Client: My target is a chaperonin-like RbcX protein from flowering plants. The site is mostly helical and mixes oily methionine, leucine and aromatic side chains with charged ones. How does a minibinder cover the first kind while satisfying the second?

Target: NEKCFLFMMMQQLMNYFTYKAVRTVLTQLYEMNPPSYRWLYNFVAVNKPTDGKLFLRALGKERQELAERVMITRLSLYGKWIKKCDHAKMYEKISNENLELMRERLMETVIWPTDDTNTEKIG

Starting binder: SKEIKRQMRAVQKELLKVLAKLIKAQLANDDSPEGEKEEERLPFKFYDLIVEYAQLIVELEAAEAAAAQ

The predicted pose of the binder on its target:
Amino acid sequence: NEKCFLFMMMQQLMNYFTYKAVRTVLTQLYEMNPPSYRWLYNFVAVNKPTDGKLFLRALGKERQELAERVMITRLSLYGKWIKKCDHAKMYEKISNENLELMRERLMETVIWPTDDTNTEKIG
Amino acid sequence: SKEIKRQMRAVQKELLKVLAKLIKAQLANDDSPEGEKEEERLPFKFYDLIVEYAQLIVELEAAEAAAAQ
Repeated sequence: NEKCFLFMMMQQLMNYFTYKAVRTVLTQLYEMNPPSYRWLYNFVAVNKPTDGKLFLRALGKERQELAERVMITRLSLYGKWIKKCDHAKMYEKISNENLELMRERLMETVIWPTDDTNTEKIG
Repeated sequence: SKEIKRQMRAVQKELLKVLAKLIKAQLANDDSPEGEKEEERLPFKFYDLIVEYAQLIVELEAAEAAAAQ
């Protein structure tokens, strides 16, 4: 299924930013809080952040403050990165998928829902 | 339609190759300057391929809708 494959690839991009955020937090902790650095380093060695959602869930159960820090950091990294990308291309892709789904439902509904949702959020 | 599907398979193959490199870089934890430069380029390439694949989905659906008439 082509749409399922596309969703899976987009989820991998979110996992990438979670991974980069963990590395950023480790670098920060190395200089400012060595005990927390050692703890998080060991945690990552056991709990690889290849699935970002599962990683953050596990991290939050043990050190909620670090999980929140990773979450804030991955949004910041995404925000900086998206400025470099062609934001119009990603917006068009999401919009086209929404139009496809809405086209299917338009055949069965009276009103075409127009969703002008901007997915760009400040991290 | 057959050409669109062929292009989609080619892009899918490239996406999987780039994804494998991203995962390998994550697991290796390569901190060398060369490893970090490679990691910086991969997400932009991945994004470009995602954009291309989504466009091909739109083109395929348009072609299939026209054929259904």

Consultant: It starts with two helices joined by a loop. Binder L15, L19, F46, I50 and Y53 cover the target's F5, L6, M9 and L13, while acidic residues pair with target K3, K20 and R23. Every structure and binding effect here is a model's prediction, not a measurement. Each trial mutates the parent, meaning the best binder so far.

Client: Is binding predicted to survive L27Q/D31V/Y53F intact?

Consultant: No, it weakens. Binder V31 cannot keep the aspartate's salt bridge to target R23, and Q27 gives up a glancing contact with target T50. F53 sits against target E2, F5 and L6 as the tyrosine does, so the lost charge pair is a plausible cause. The parent stays.

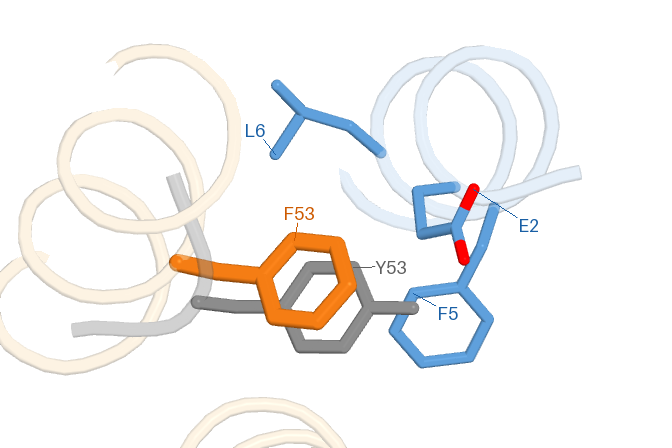
Y53F beside target E2, F5 and L6, with the old side chain gray, the new one orange and target residues blue. These views use one predicted model apiece and draw its polar contacts as dashes; the description keeps to bonds found in a majority of the models.

Client: Is L15F/F44H/Q55R expected to enhance or reduce affinity?

Consultant: To reduce it sharply, leaving no reliable bound arrangement. In the parent, L15 rests on target F5 and M9, F44 lies against target W81, K84 and C85, and Q55 has no lasting partner. Added bulk at 15 or polarity at 44 may disrupt that packing.

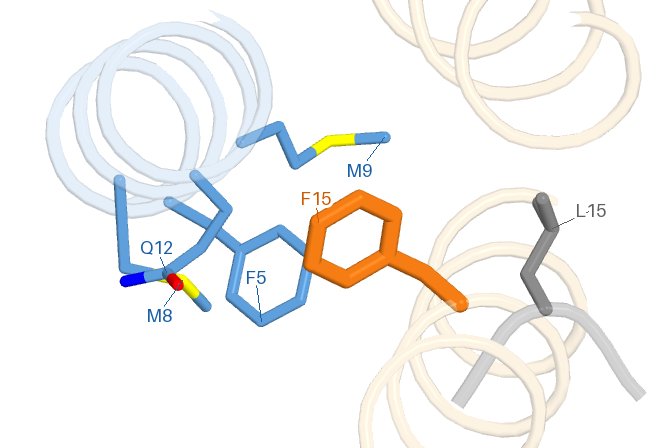
L15F with target F5, M8, M9 and Q12.

Client: Is Q26M/E39R a predicted upgrade over the parent?

Consultant: Yes, and it becomes the parent. On the first helix, Q26 reaches only target Y19, whereas the flexible, nonpolar M26 also meets target Y16 and T50. On the second, R39 loses the glutamate's salt bridges to target K20 and R23 and brings like charge near R23, but still lies against Y19. Binder E40 now pairs with target K20. Wider packing may outweigh the repulsion, though neither mutation is isolated.

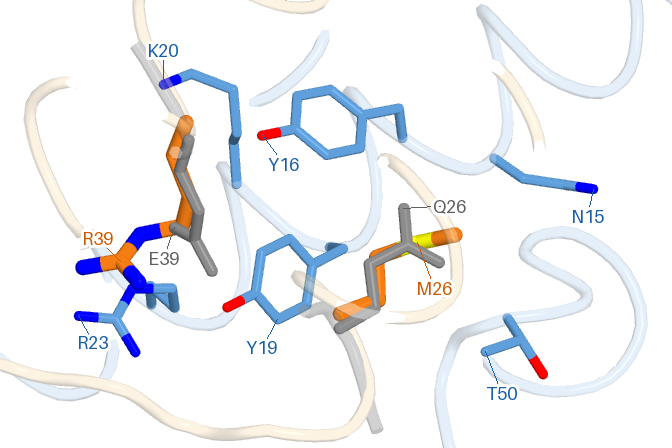
Q26M and E39R among target Y16, Y19, K20, R23 and T50.

Client: Does the modelled Q12M/L22M/Y53K variant bind less well than the parent?

Consultant: Yes, far less well, and it cannot be placed with confidence. The parent's Q12 touches target F5, L22 touches target Y16, and Y53 covers target E2, F5 and L6. Lysine could complement E2, but is probably a poor substitute for a ring on that oily surface.

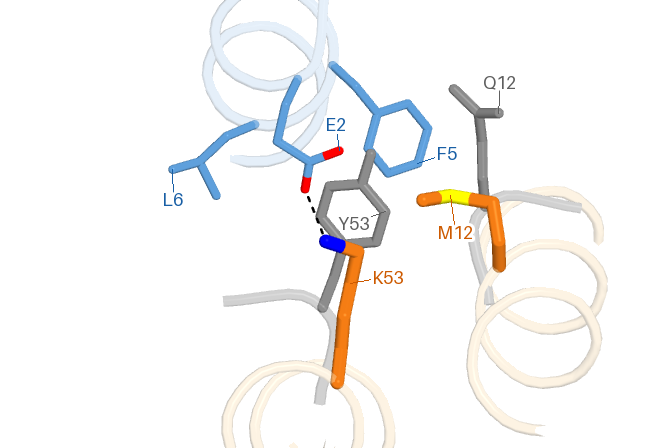
Q12M and Y53K near target E2, F5 and L6.

Client: Is M26F/F46W a stronger or weaker binder in the prediction?

Consultant: Much weaker, with no convincing complex. The parent's M26 fits against target Y16, Y19 and T50, and F46 against target M9, Q12 and L13. Both replacements are bulkier, so crowding at either site is possible.

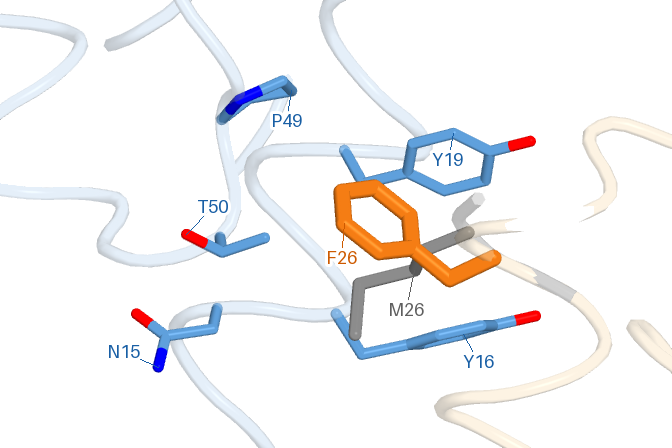
M26F with target N15, Y16, Y19, P49 and T50.

Client: Does modelled binding come through R39D/I50K/Q55D intact?

Consultant: No, it falls steeply and the placement becomes uncertain. Aspartate at 39 would remove the like charge beside target R23, and Q55D alters a contact with target K93. I suspect I50K most: it puts a charge where isoleucine nestles against target M9 and M10, and burying charge is costly.

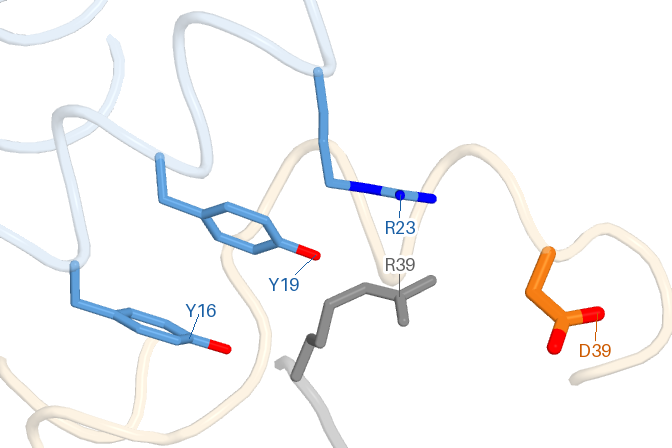
R39D, laid onto the parent's pose, near target Y16, Y19 and R23.

Client: Should L15Y/D30S/I50F raise or lower predicted affinity?

Consultant: It lowers it greatly. Binder Y15 adds target M8 to its neighbors and F50 adds target L6, while S30 drops a faint contact with target R23. Yet binder L19 leaves target M9, and M26 leaves target Y16. The larger rings may gain local contact by disturbing the fit elsewhere.

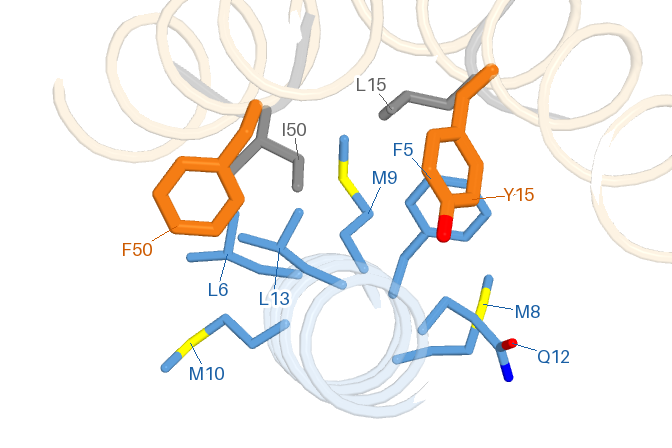
L15Y and I50F against target F5, L6, M8, M9, M10, Q12 and L13.

Client: Does K5R/Q12E/N29D count as an upgrade in predicted binding?

Consultant: Yes, and all three mutations carry forward. Binder R5 forms a salt bridge with target E2, where lysine has no stable partner. In the loop, N29 only grazes target R23, but D29 pairs with it and hydrogen-bonds to target Y19. E12 keeps the contact with target F5. Complementary charges at opposite ends of the site probably help.

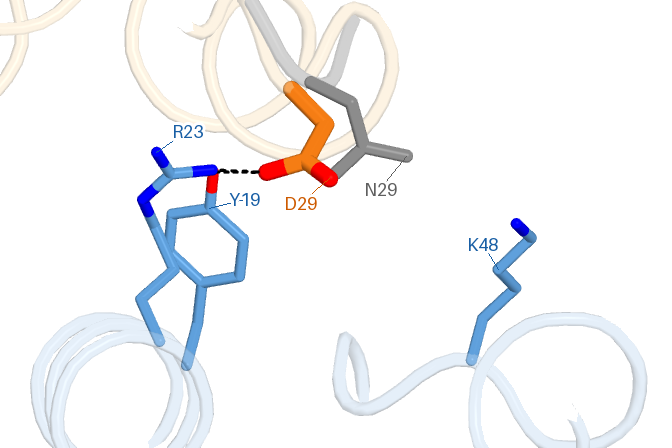
N29D near target Y19, R23 and K48.

Client: Is E40D/P43A/Q55R expected to bind less well than the parent?

Consultant: No, better, so it is the new parent. The shorter acid at 40 trades target K20 for a salt bridge with K84 and a hydrogen bond to W81. Binder A43 keeps target Y16 but loses W81, and alanine generally suits a helix better than proline. Position 55 has no steady contact before or after. Q55R also appears in the much weaker L15F/F44H/Q55R, so the changes at 40 and 43 seem likelier contributors.

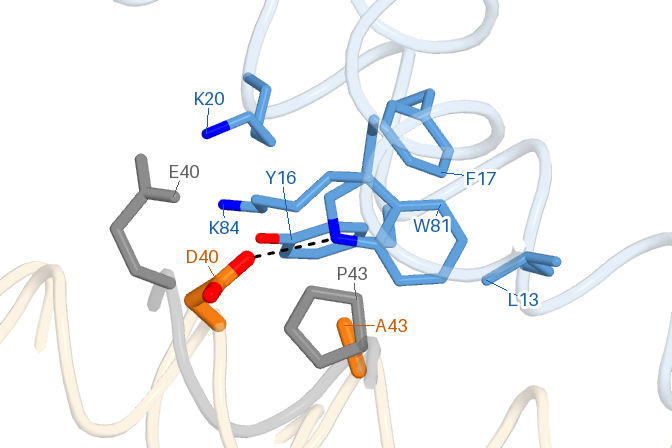
E40D and P43A with target L13, Y16, F17, K20, W81 and K84.

Client: Does E12M/Y53N/E61Y come out stronger or weaker in the model?

Consultant: Far weaker. Binder M12 still meets target F5, but the small, polar N53 scarcely reaches target F5 and L6. Y61 replaces the salt bridge to target K3 with a hydrogen bond and packing. Distant salt bridges to target K84 and K89 also vanish, suggesting a wider disturbance.

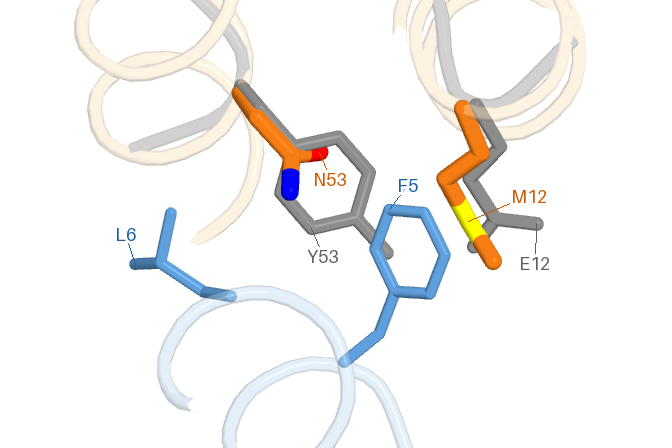
E12M and Y53N near target F5 and L6, with the old binder laid onto the new pose.

Client: Is binding expected to withstand R9Y/E12L/L15W?

Consultant: No, it drops heavily. Binder Y9 forfeits the arginine's salt bridge to target E2. L12 stays on target F5, but W15 moves from F5 toward target Q12, while binder L16 loses F5 and L19 loses target M9. Tryptophan may be too large for this row of leucines.

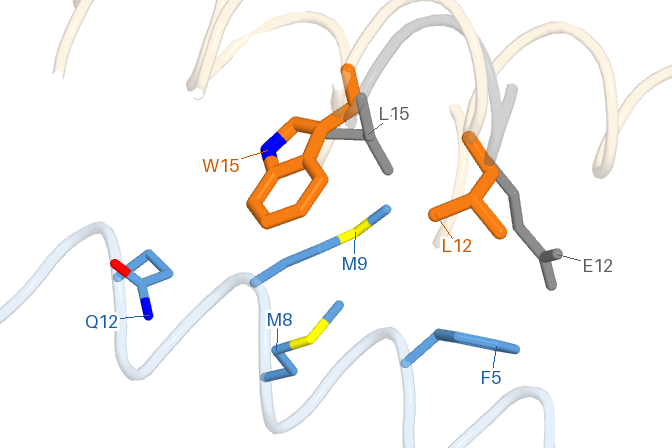
E12L and L15W with target F5, M8, M9 and Q12.

Client: Is V51A/A54P/E61Q predicted to enhance or reduce affinity?

Consultant: To reduce it greatly. Position 51 has no consistent partner either way, and Q61 loses the salt bridge to target K3. Binder P54 still touches target L6, but proline lacks the backbone hydrogen a helix needs. Distortion could explain why binder D40, D48 and I50 also lose contacts.

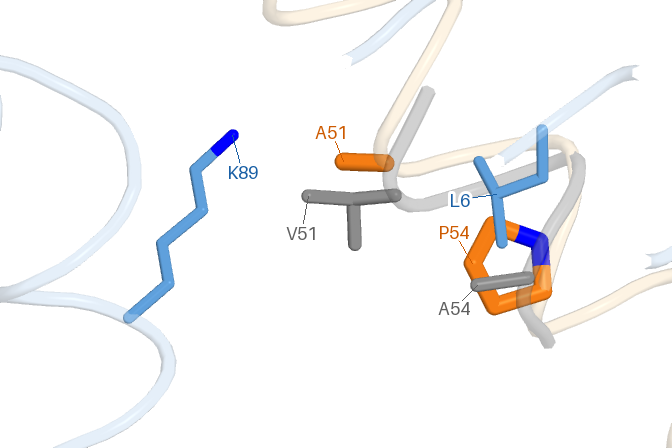
V51A and A54P near target L6 and K89.

Client: Would the model call R9K/M26Y/R39E an upgrade?

Consultant: No, a sideways move, and the parent stays. Binder E39 turns the like-charge encounter with target R23 into a salt bridge, and Y26 keeps the methionine's contacts with target Y16 and Y19. However, K9 loses the pairing with target E2. Gain and loss may cancel.

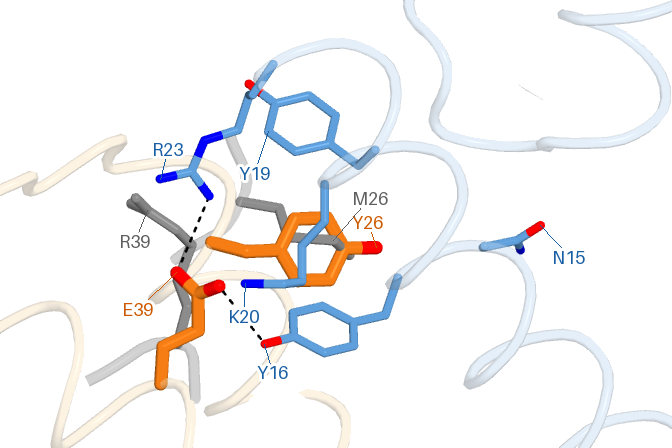
M26Y and R39E among target N15, Y16, Y19, K20 and R23.

Client: Is F46Y/Y53N predicted to bind less well than the parent?

Consultant: Yes, much less well, without a trustworthy pose. F46Y adds a hydroxyl to a ring lying against target M9, Q12 and L13, and Y53N removes the ring over target F5 and L6. Both variants containing Y53N fare badly, so F46Y cannot be judged separately.

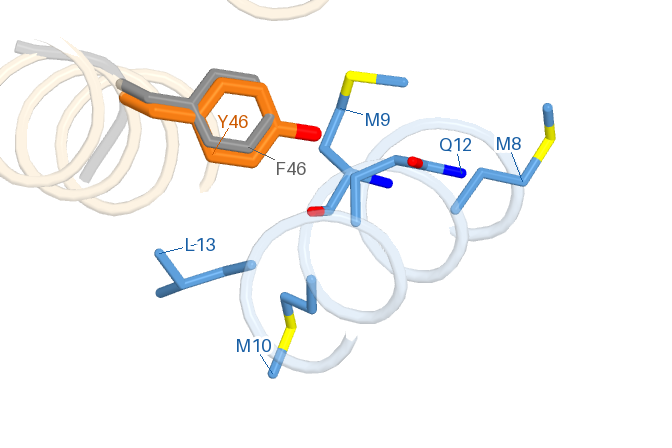
F46Y, laid onto the parent's pose, with target M8, M9, M10, Q12 and L13.

Client: Is E12W/A43M stronger or weaker in computed binding?

Consultant: Weaker by a wide margin. Binder W12 keeps the contact with target F5, and M43 reaches beyond Y16 to target L13, F17 and W81. Meanwhile binder D40 switches from target W81 and K84 to K20, and D48 loses target K89. The longer side chain may displace the second helix.

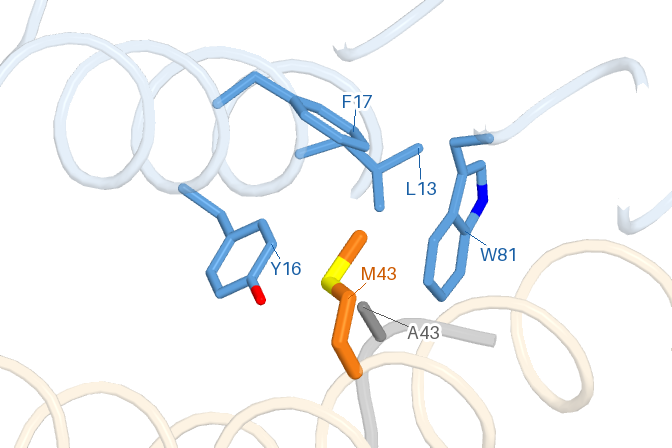
A43M with target L13, Y16, F17 and W81.

Client: Does predicted binding survive R5L/R9W/E61Q intact?

Consultant: No, it weakens. Binder L5 and W9 cannot form the arginines' salt bridges to target E2, and Q61 merely brushes target K3. Binder D40 also loses target K84. Removing these charge pairs plausibly explains the decline.

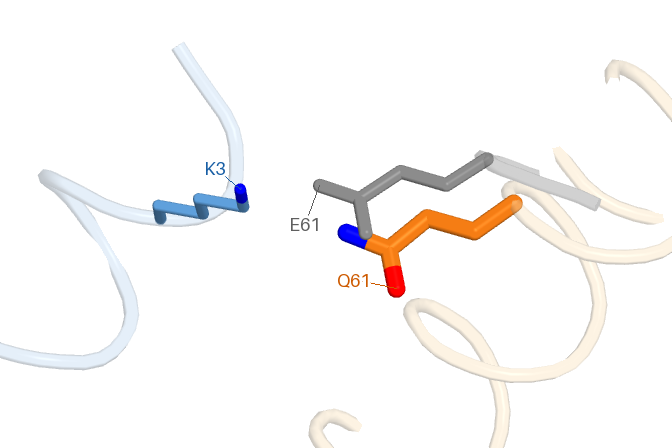
E61Q beside target K3.

Client: Which design is best overall?

Consultant: The parent carrying K5R/Q12E/Q26M/N29D/E39R/E40D/P43A/Q55R. It has a confidently modelled interface and is predicted to bind far better than the start.

Final binder: SKEIRRQMRAVEKELLKVLAKLIKAMLADDDSPEGEKERDRLAFKFYDLIVEYARLIVELEAAEAAAAQ

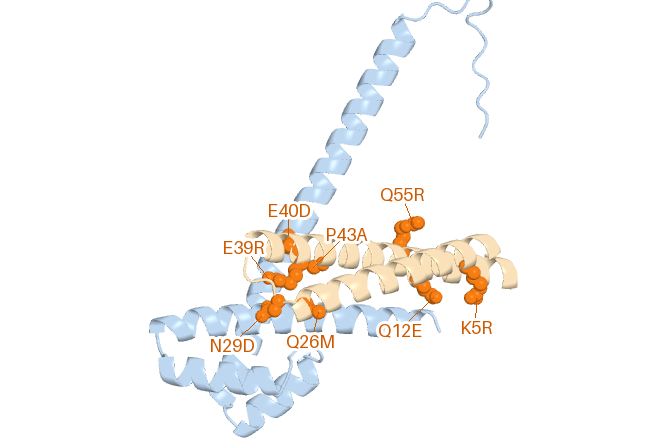
The final complex, with the target pale blue, the binder pale orange and side chains that differ from the start as orange spheres.

Client: So what does this target want?

Consultant: The predictions favor a closely fitted nonpolar core with complementary charges around it, though mutations come in groups and individual roles are inferred. Over target F5, L6, M9 and L13, they favor binder leucines at 15, 16 and 19, F46, I50 and an aromatic ring at 53. Target Y16 and Y19 suit methionine or perhaps tyrosine at 26, with a small residue at 43.

Around that core, they favor arginines at binder 5 and 9 for target E2, and acids at 29 and 31 for target R23, 40 for K84, 48 for K89 and 61 for K3. Binder 39 appears able to take either arginine or glutamate. They argue against larger rings at 15, 46 or 50, charge at 50, nonaromatic polar residues at 53, proline at 54, and extra packing that comes at the cost of the surrounding salt bridges.